Mutations in a minibinder against an HTH hxlR-type domain-containing protein

The target was an HTH hxlR-type domain-containing protein from Bacteroidota.

Target sequence: MSNEELIRKSGEILSDPRNQKEEIQALQDTMYVMGGKWRLMIINSICNGNRRFRDIQRSIPGITTRMLSRELKDMEANKLIKRTVTPSTPVLVEYSETDYCLSFGAIILEMIRWGKQHREKIRMTD

Starting binder sequence: SKDEILEVLRDLINDGEDIDLLIRGYEVKAKRKGDKLTVSIKKAKDPEKYKGSYAKFLSSAKSEEDQMRIPIINQLLIYLVAIVNN

The two are predicted to dock like this:
């Protein structure tokens, strides 16, 4: 395969709508996690050892039972947390973070780096 | 990198602010004095002594900026723990 054919085939692959859909969906998933008012606080609470619903709720000022219940359900569906049920008496329900939460710090760091450069740039427009 | 995380943490953690948290089984202590930030991470021998520490940190917020600042500090500390302990 010539270099010209390789370049052309690469362009065809990148323009494939299926490849674009995966990239767009990946970005949307990232924005979902970063965009929630409560999500970072809930993940942080769980990582700090709060594993039961009431403990998590008590740790976060202003969050209601309804808000926390909805957020935990959504976060479980997105594999950000795991819900574990132990059939004891009484039943024990615990929440734990997945290893997935460990990667968010890298994103936050990059967003802060870009934002600092941006603020410096617009400050200099004077 | 670890140095980048520490640089950002130094900027986010206020002068005189002491942070003492349990993160994923690790005792994490962060203290800022002037421009110097000290962070200590070690395996927690008594995790129960940290009961309520996150709630205390979160409730220390005095403004909307603090309400945003504190979760970001926590996330960066979580990330630092992951990098240091692999």
């Amino acid at each position: 395969m010539s270099n010209e054919e390789l370049i052309r085939k690469s362009g065809e692959i990148l323009s494939d709508p299926r490849n674009q859909k995966e990239e767009i969906q990946a970005l949307q998933d990232t924005m979902y996690v970063m965009g929630g008012k409560w999500r970072l606080m809930i993940i942080n609470s769980i990582c700090n050892g709060n594993r039961r619903f009431r403990d998590i709720q008590r740790s976060i000022p202003g969050i209601t039972t309804r808000m926390l219940s909805r957020e935990l359900k959504d976060m479980e569906a997105n594999k950000l947390i795991k819900r574990t049920v132990t059939p004891s008496t009484p039943v024990l329900v615990e929440y734990s973070e997945t290893d997935y939460c460990l990667s968010f710090g890298a994103i936050i760091l990059e967003m802060i780096r870009w934002g600092k450069q941006h603020r410096e740039k617009i400050r200099m427009t004077d | 990198s670890k140095d980048e995380i520490l640089e950002v943490l130094r900027d986010l953690i206020n002068d005189g602010e002491d942070i003492d948290l349990l993160i994923r089984g690790y005792e994490v202590k962060a203290k800022r004095k002037g421009d110097k930030l000290t962070v200590s991470i070690k395996k927690a021998k008594d995790p129960e002594k940290y009961k309520g520490s996150y709630a205390k940190f979160l409730s220390s917020a005095k403004s909307e900026e603090d309400q945003m600042r504190i979760p970001i500090i926590n996330q960066l500390l979580i990330y630092l723990v992951a990098i240091v302990n692999n």

All structures and binding effects were computed rather than measured, and they may be mistaken.

Trial 1. I23W+Y79S gave weaker predicted binding than the starting design, which remained the incumbent. On the binder's first strand, Ile23 had only grazed the target, whereas tryptophan lay against target Cys47 and Leu102 and hydrogen-bonded to Glu97. In binder helix 3, however, serine gave up the packing of Tyr79 on target Gly105 and Ala106. Binder Arg24 also lost its backbone hydrogen bond to target Cys47. Either mutation could have been responsible.

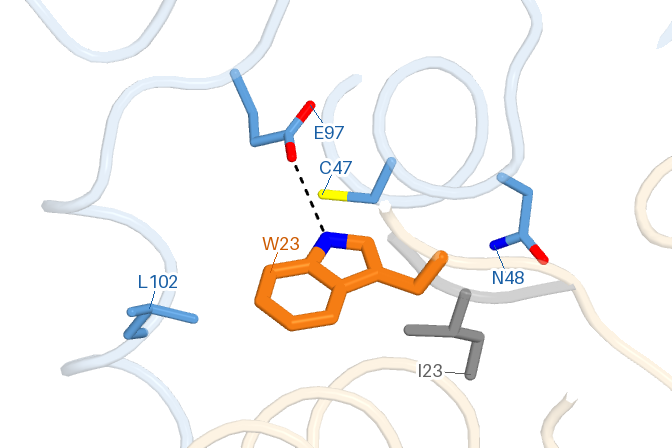
I23W is shown near target Cys47, Asn48, Glu97 and Leu102, with the old side chain in gray, the new one in orange and target residues in blue. In every panel, a dashed line is a polar contact in that particular model; a bond that most other predictions lack is treated as absent in the text.

Trial 2. Q75S+I78T left predicted binding about the same and was not kept. Both side chains in binder helix 3 became smaller. Ser75 preserved a hydrogen bond to target Asn44 but lost the glutamine's packing on Leu40, Asn44 and Ile108, while binder Thr78 only brushed target Cys47 and Leu102. The original side chains may therefore have contributed little through packing.

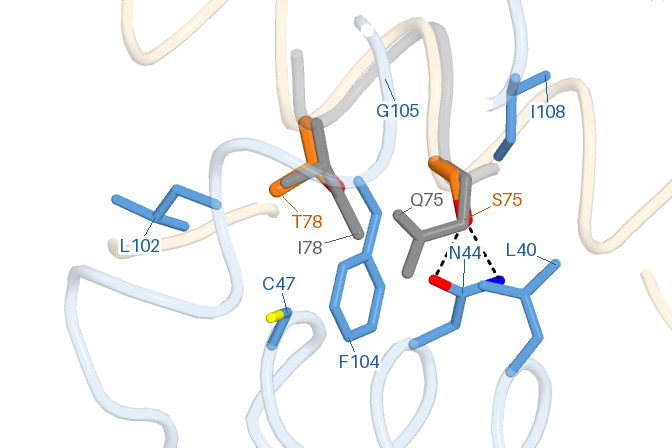
Q75S+I78T is shown among target Leu40, Asn44, Cys47, Leu102 and Ile108.

Trial 3. D46N+I72V was predicted to be advantageous, and this design became the incumbent. Binder loop position 46 had no lasting target contact before or after. In helix 3, Val72 lightly touched target Ile108 and Ile112, as isoleucine had, and also Leu40. Binder Pro71 gained packing on target Leu40. The helix may have settled differently, but these small changes did not clearly explain the gain.

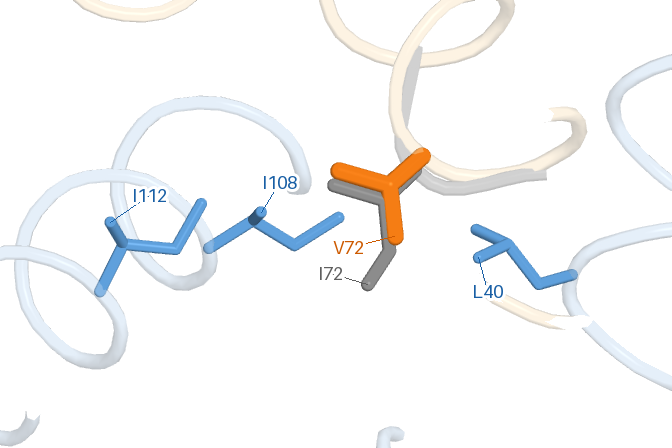
I72V is shown beside target Leu40, Ile108 and Ile112.

Trial 4. With L22F+Y79D, predicted binding was much weaker, and the pair was discarded. The variant could not be placed reliably on the target, so its contacts were unknown. Previously, binder Leu22 had skimmed target Cys47 and Asn48, and binder Tyr79 had covered target Gly105 and Ala106. Burying a carboxylate there could be costly, although the larger residue on strand 1 might also have interfered.

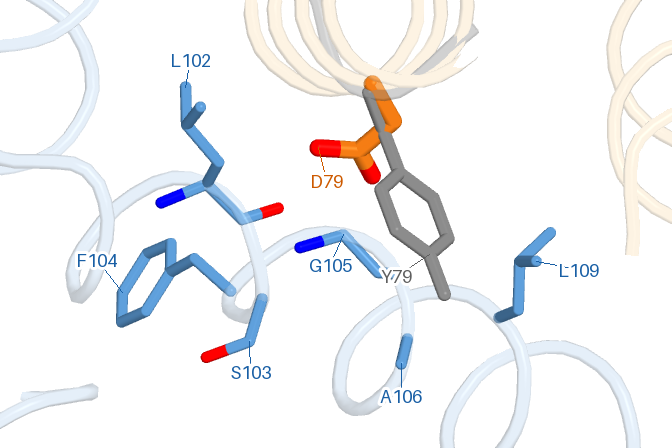
Y79D is shown near target Leu102, Gly105, Ala106 and Leu109, with the variant superimposed on the earlier design's pose.

Trial 5. I78Y was predicted to be damaging, so the incumbent stayed. Binder Ile78 had rested on target Asn44 and Cys47; tyrosine kept Cys47 but traded Asn44 for Cys101 and Leu102. Meanwhile, binder Arg24 lost its packing on target Leu102, and binder Tyr54 lost its packing on target Ser59. A large ring here seemed to make its own contacts at the expense of others.

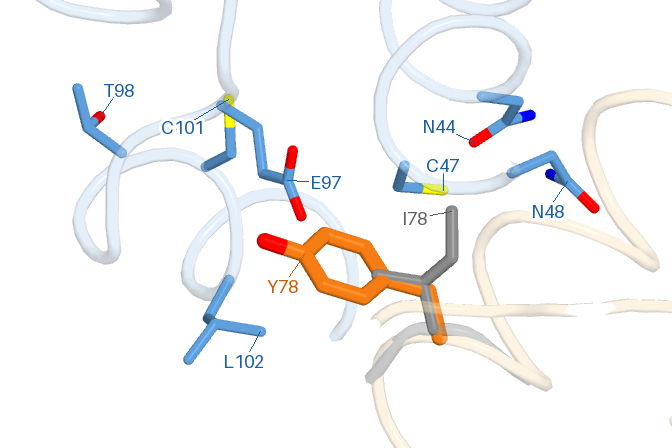
I78Y is shown with target Asn44, Cys47, Cys101 and Leu102.

Trial 6. Q67L+Y79L weakened predicted binding and was dropped. In binder helix 3, Leu67 gained a contact with target Met41, and binder Leu79 lay on target Gly105 and Ala106 as tyrosine had. Binder Gln75 also picked up packing and a hydrogen bond with target Asn44. These contacts did not account for the decline, though a flat ring might cover the small glycine and alanine better than a branched side chain does.

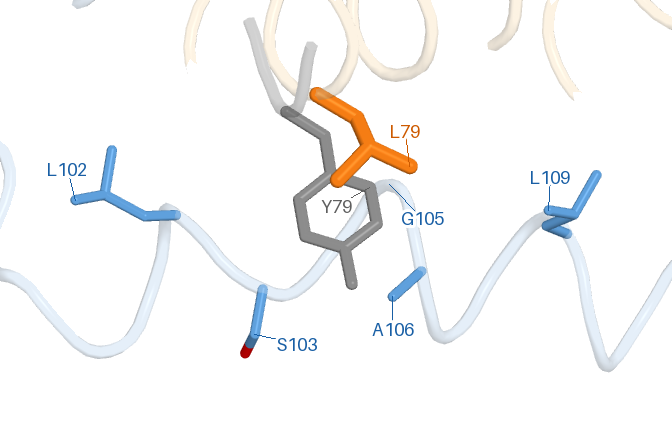
Y79L is shown against target Leu102, Gly105, Ala106 and Leu109.

Trial 7. Q75F made predicted binding stronger and was carried forward. In the incumbent, binder Gln75 had lain against target Leu40, Phe104 and Ile108. Phenylalanine retained these partners and added Ile43 and Gly105. Because the mutation came alone, the gain could be assigned to it. A hydrophobic ring probably suited this largely nonpolar pocket better than an amide, which pays a price for leaving water.

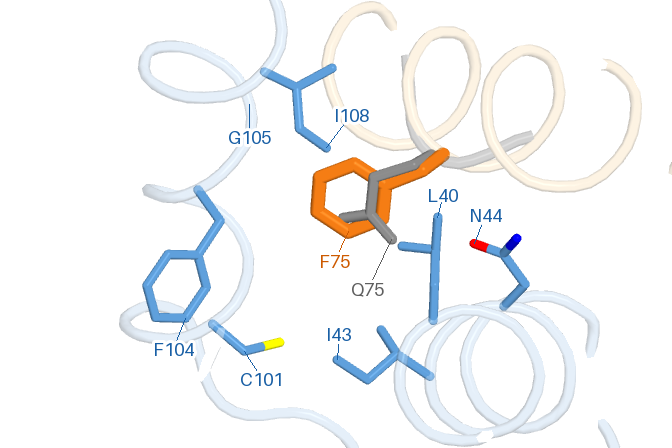
Q75F is shown among target Leu40, Ile43, Phe104, Gly105 and Ile108.

Trial 8. P71L+I78T was predicted to be advantageous, and both mutations entered the incumbent. Like the proline, binder Leu71 contacted target Leu40 and Met41 and hydrogen-bonded through its backbone to Asn44. Binder Thr78 kept target Cys47 and exchanged Asn44 for Leu102. Binder Arg24 and Tyr79 also gained packing on that leucine, and binder Gln67 reached target Met41. Leucine may have offered more nonpolar surface or a more regular helix, but neither mutation was tested alone.

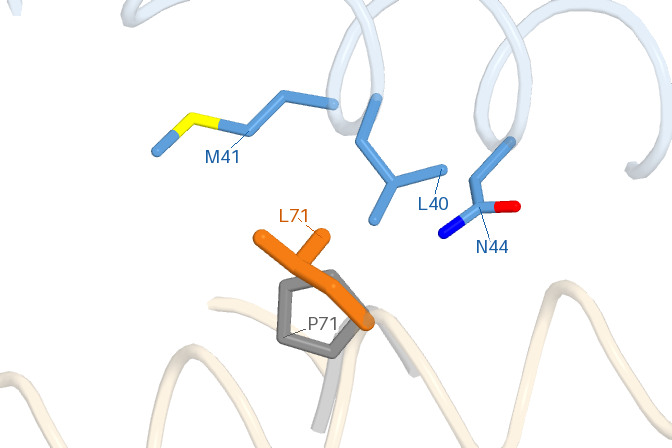
P71L is shown next to target Leu40, Met41 and Asn44.

Trial 9. V72I+F75Q, which restored two starting residues, made predicted binding much weaker and was rejected. Binder position 72 remained at the margin of the interface. Gln75 still met target Leu40, Phe104 and Ile108, but lost the ring's contacts with Ile43, Leu102 and Gly105, as well as the backbone hydrogen bond to Asn44. Binder Leu76, Thr78 and Tyr79 lost packing too. This agreed with trial 7, although V72I may have added to the cost.

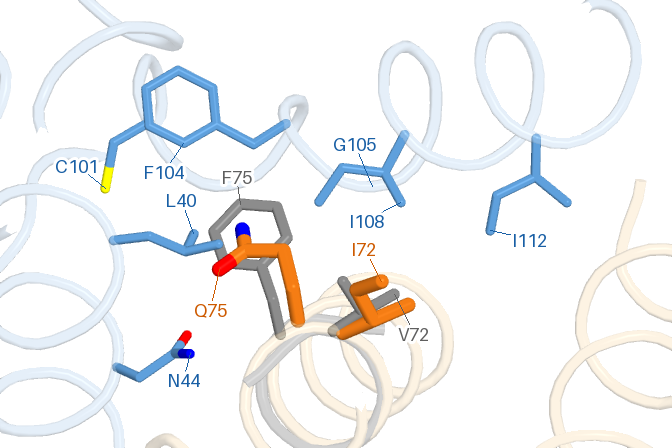
V72I+F75Q is shown with target Leu40, Phe104, Gly105, Ile108 and Ile112.

Trial 10. N74Y+F75G was predicted to be severely damaging, and the incumbent stood. Binder Tyr74 kept the asparagine's contacts with target Asn44 and Asn48 and added hydrogen bonds to their backbones. Gly75, lacking a side chain, scarcely reached target Gly105 and Ile108, and binder Val8 lost its packing on target Leu109. The added hydrogen bonds apparently could not make up for an emptied pocket, though the tyrosine may have carried its own penalty.

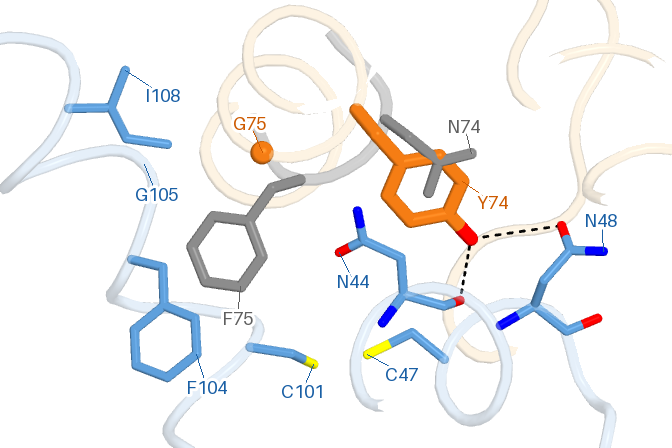
N74Y+F75G is shown near target Asn44, Asn48, Gly105 and Ile108.

Trial 11. Predicted binding was weaker with V72L+F75V, so neither mutation was retained. Binder Leu72 made firmer contact with target Ile108, but binder Val75 only grazed target Leu40, Asn44, Gly105 and Ile108. The salt bridge from binder Arg24 to target Asp99 also disappeared. Hydrophobicity alone seemed insufficient at position 75, where valine was probably too short to replace the ring.

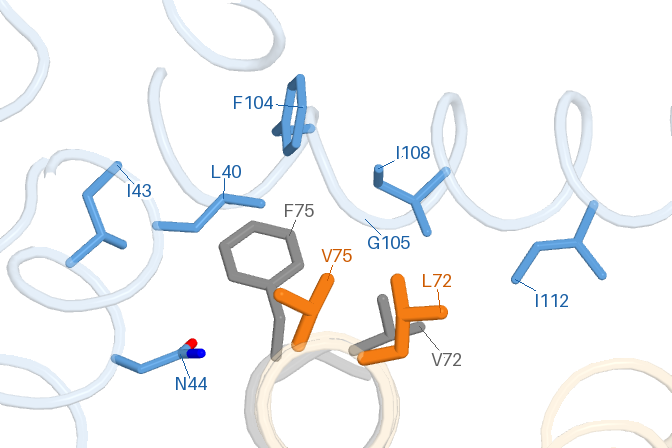
V72L+F75V is shown beside target Leu40, Asn44, Gly105, Ile108 and Ile112.

Trial 12. L71V+F75W was predicted to be damaging and was set aside. Binder Trp75 kept most of the phenylalanine's partners and hydrogen-bonded to target Asn44 and the backbone of Leu40. Yet target Leu102 lost its packing with binder positions 75, 78 and 79, and the shorter Val71 no longer rested on target Met41. The bulkier indole may have shifted the helix, or the loss at position 71 may have mattered more.

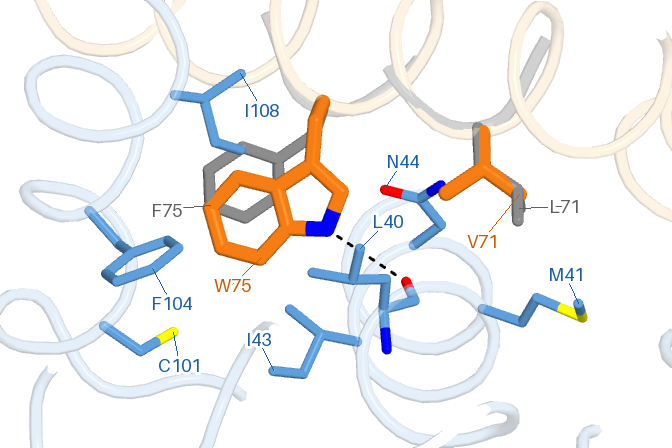
L71V+F75W is shown among target Leu40, Met41, Ile43, Asn44, Phe104 and Ile108.

Trial 13. A55I+F75R led to far weaker predicted binding and was not adopted. In binder helix 2, Ile55 sat against target Ser59 as alanine had. Binder Arg75 formed a salt bridge with target Glu97 and a hydrogen bond with Asn44, but of the ring's packing partners it kept only Ile108. The ion pair was probably poor compensation for that nonpolar contact, although A55I could not be excluded as a cause.

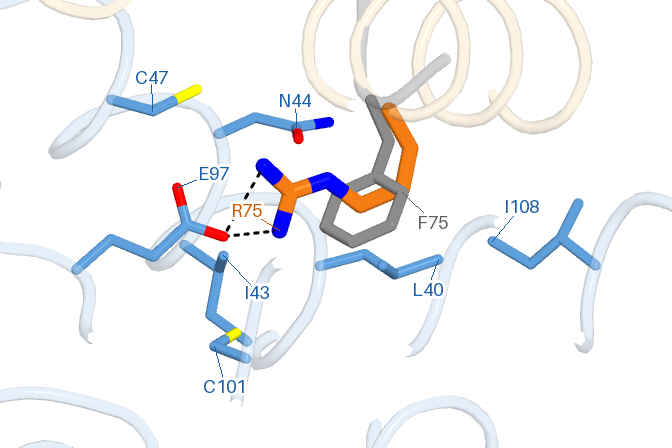
F75R is shown with target Leu40, Ile43, Asn44, Glu97 and Ile108.

Trial 14. L58R was predicted to be highly damaging, leaving the incumbent in place. Leu58, in binder helix 2, had nestled against target Met41 and Ile60, whereas arginine held only Met41. Nearby, binder Tyr54 lost its hydrogen bond to the backbone of target Met41 and bonded to Asn44 instead. A long, charged side chain appeared ill suited to this hydrophobic patch.

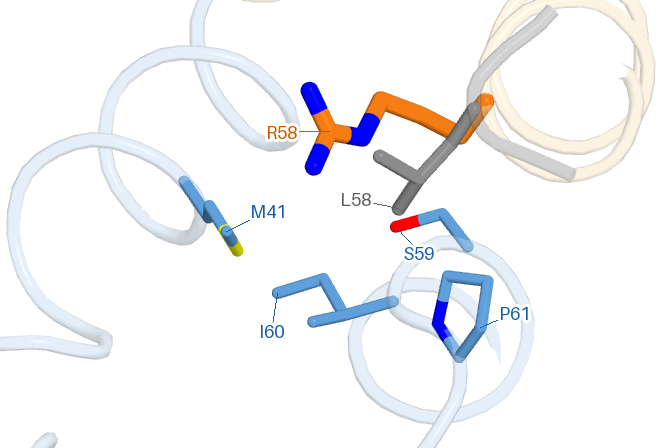
L58R is shown near target Met41, Ser59, Ile60 and Pro61.

Trial 15. L58W also made predicted binding much weaker and was discarded. Tryptophan contacted target Met41 and Pro61 but, like arginine, lost Ile60. In binder helix 3, Leu71 and Phe75 now packed against target Asn44 but lost their backbone hydrogen bonds to it. Taken together, the two single mutations suggested that position 58 depended on the size and shape of leucine as well as its nonpolar character.

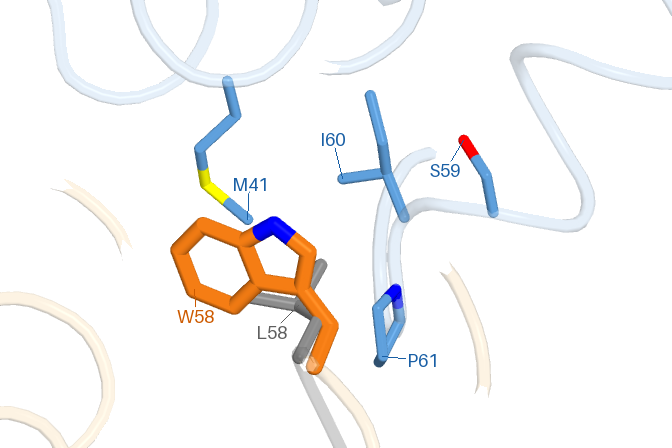
L58W is shown beside target Met41, Ser59, Ile60 and Pro61.

Trial 16. For K62D+F75T, predicted binding was weaker, and the incumbent was retained. Binder loop position 62 made no persistent target contact with either charge. Binder Thr75 hydrogen-bonded to target Asn44 but reproduced none of the ring's packing, and binder Leu76, Thr78 and Tyr79 lost contacts too. The underfilled pocket was the likelier cause, though a charge reversal can act at a distance.

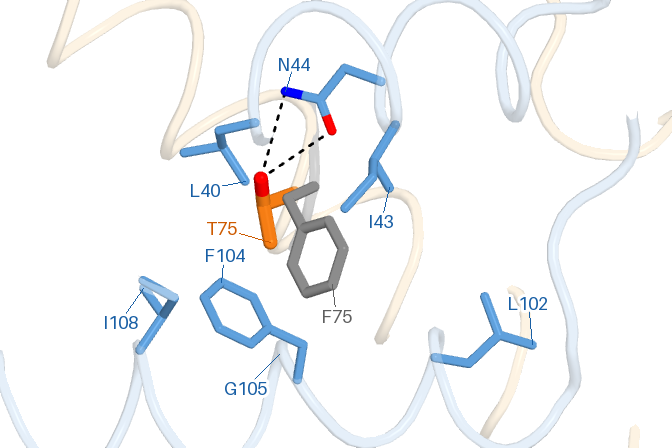
F75T is shown among target Leu40, Ile43, Asn44, Phe104 and Ile108.

Trial 17. Q67L was predicted to be tolerated, with no clear change, and was not carried forward. Both side chains at this position in binder helix 3 lay against target Met41, but with leucine there, binder Leu58 lost its own contact with that methionine. The neutral result pointed toward Y79L as the harmful mutation in trial 6, although the incumbent had changed in between.

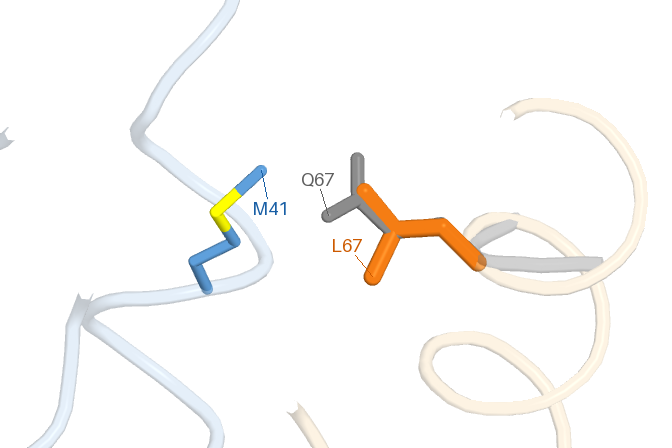
Q67L is shown next to target Met41.

The best design was the incumbent from trial 8, which carried D46N+P71L+I72V+Q75F+I78T. Its predicted binding was much stronger than that of the starting design, and its interface was modelled with confidence.

Final binder sequence: SKDEILEVLRDLINDGEDIDLLIRGYEVKAKRKGDKLTVSIKKAKNPEKYKGSYAKFLSSAKSEEDQMRILVINFLLTYLVAIVNN

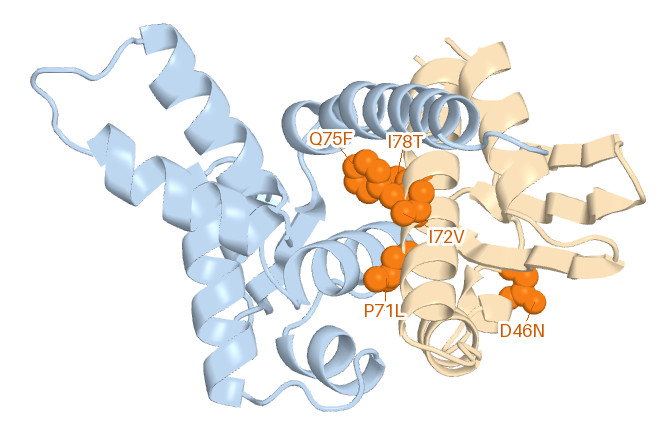
The whole final complex is shown with the target in pale blue, the binder in pale orange and the side chains that differ from the start as orange spheres.

The predictions favored a closely fitted hydrophobic core, with the clearest evidence at two binder positions. Phenylalanine at 75 filled the pocket lined by target Leu40, Ile43, Leu102, Phe104, Gly105 and Ile108, and leucine at 58 covered target Met41 and Ile60. Binder Leu71, on target Leu40 and Met41, and the compact binder Thr78, on target Cys47 and Leu102, were favored as a pair, as were binder Asn46 and Val72. Tyrosine seemed preferred at binder position 79, over target Gly105 and Ala106, although each replacement came with a second mutation.

Polar contacts surrounded this core, though their individual worth was not isolated. Binder Arg24 formed salt bridges with target Glu97 and Asp99, and binder Asp11 paired with target Lys116. Binder Tyr54 hydrogen-bonded to the backbone of target Met41, and binder Asn74 to target Asn48.

On the binder, the predictions disfavored arginine or tryptophan at 58 and tyrosine at 78. They also disfavored every pair of mutations that replaced Phe75, whether with a smaller, polar, charged or larger residue. Side chains that fitted the target's nonpolar surfaces while preserving their neighbors' contacts generally fared best, and added hydrogen bonds or a salt bridge did not rescue designs that had lost this fit.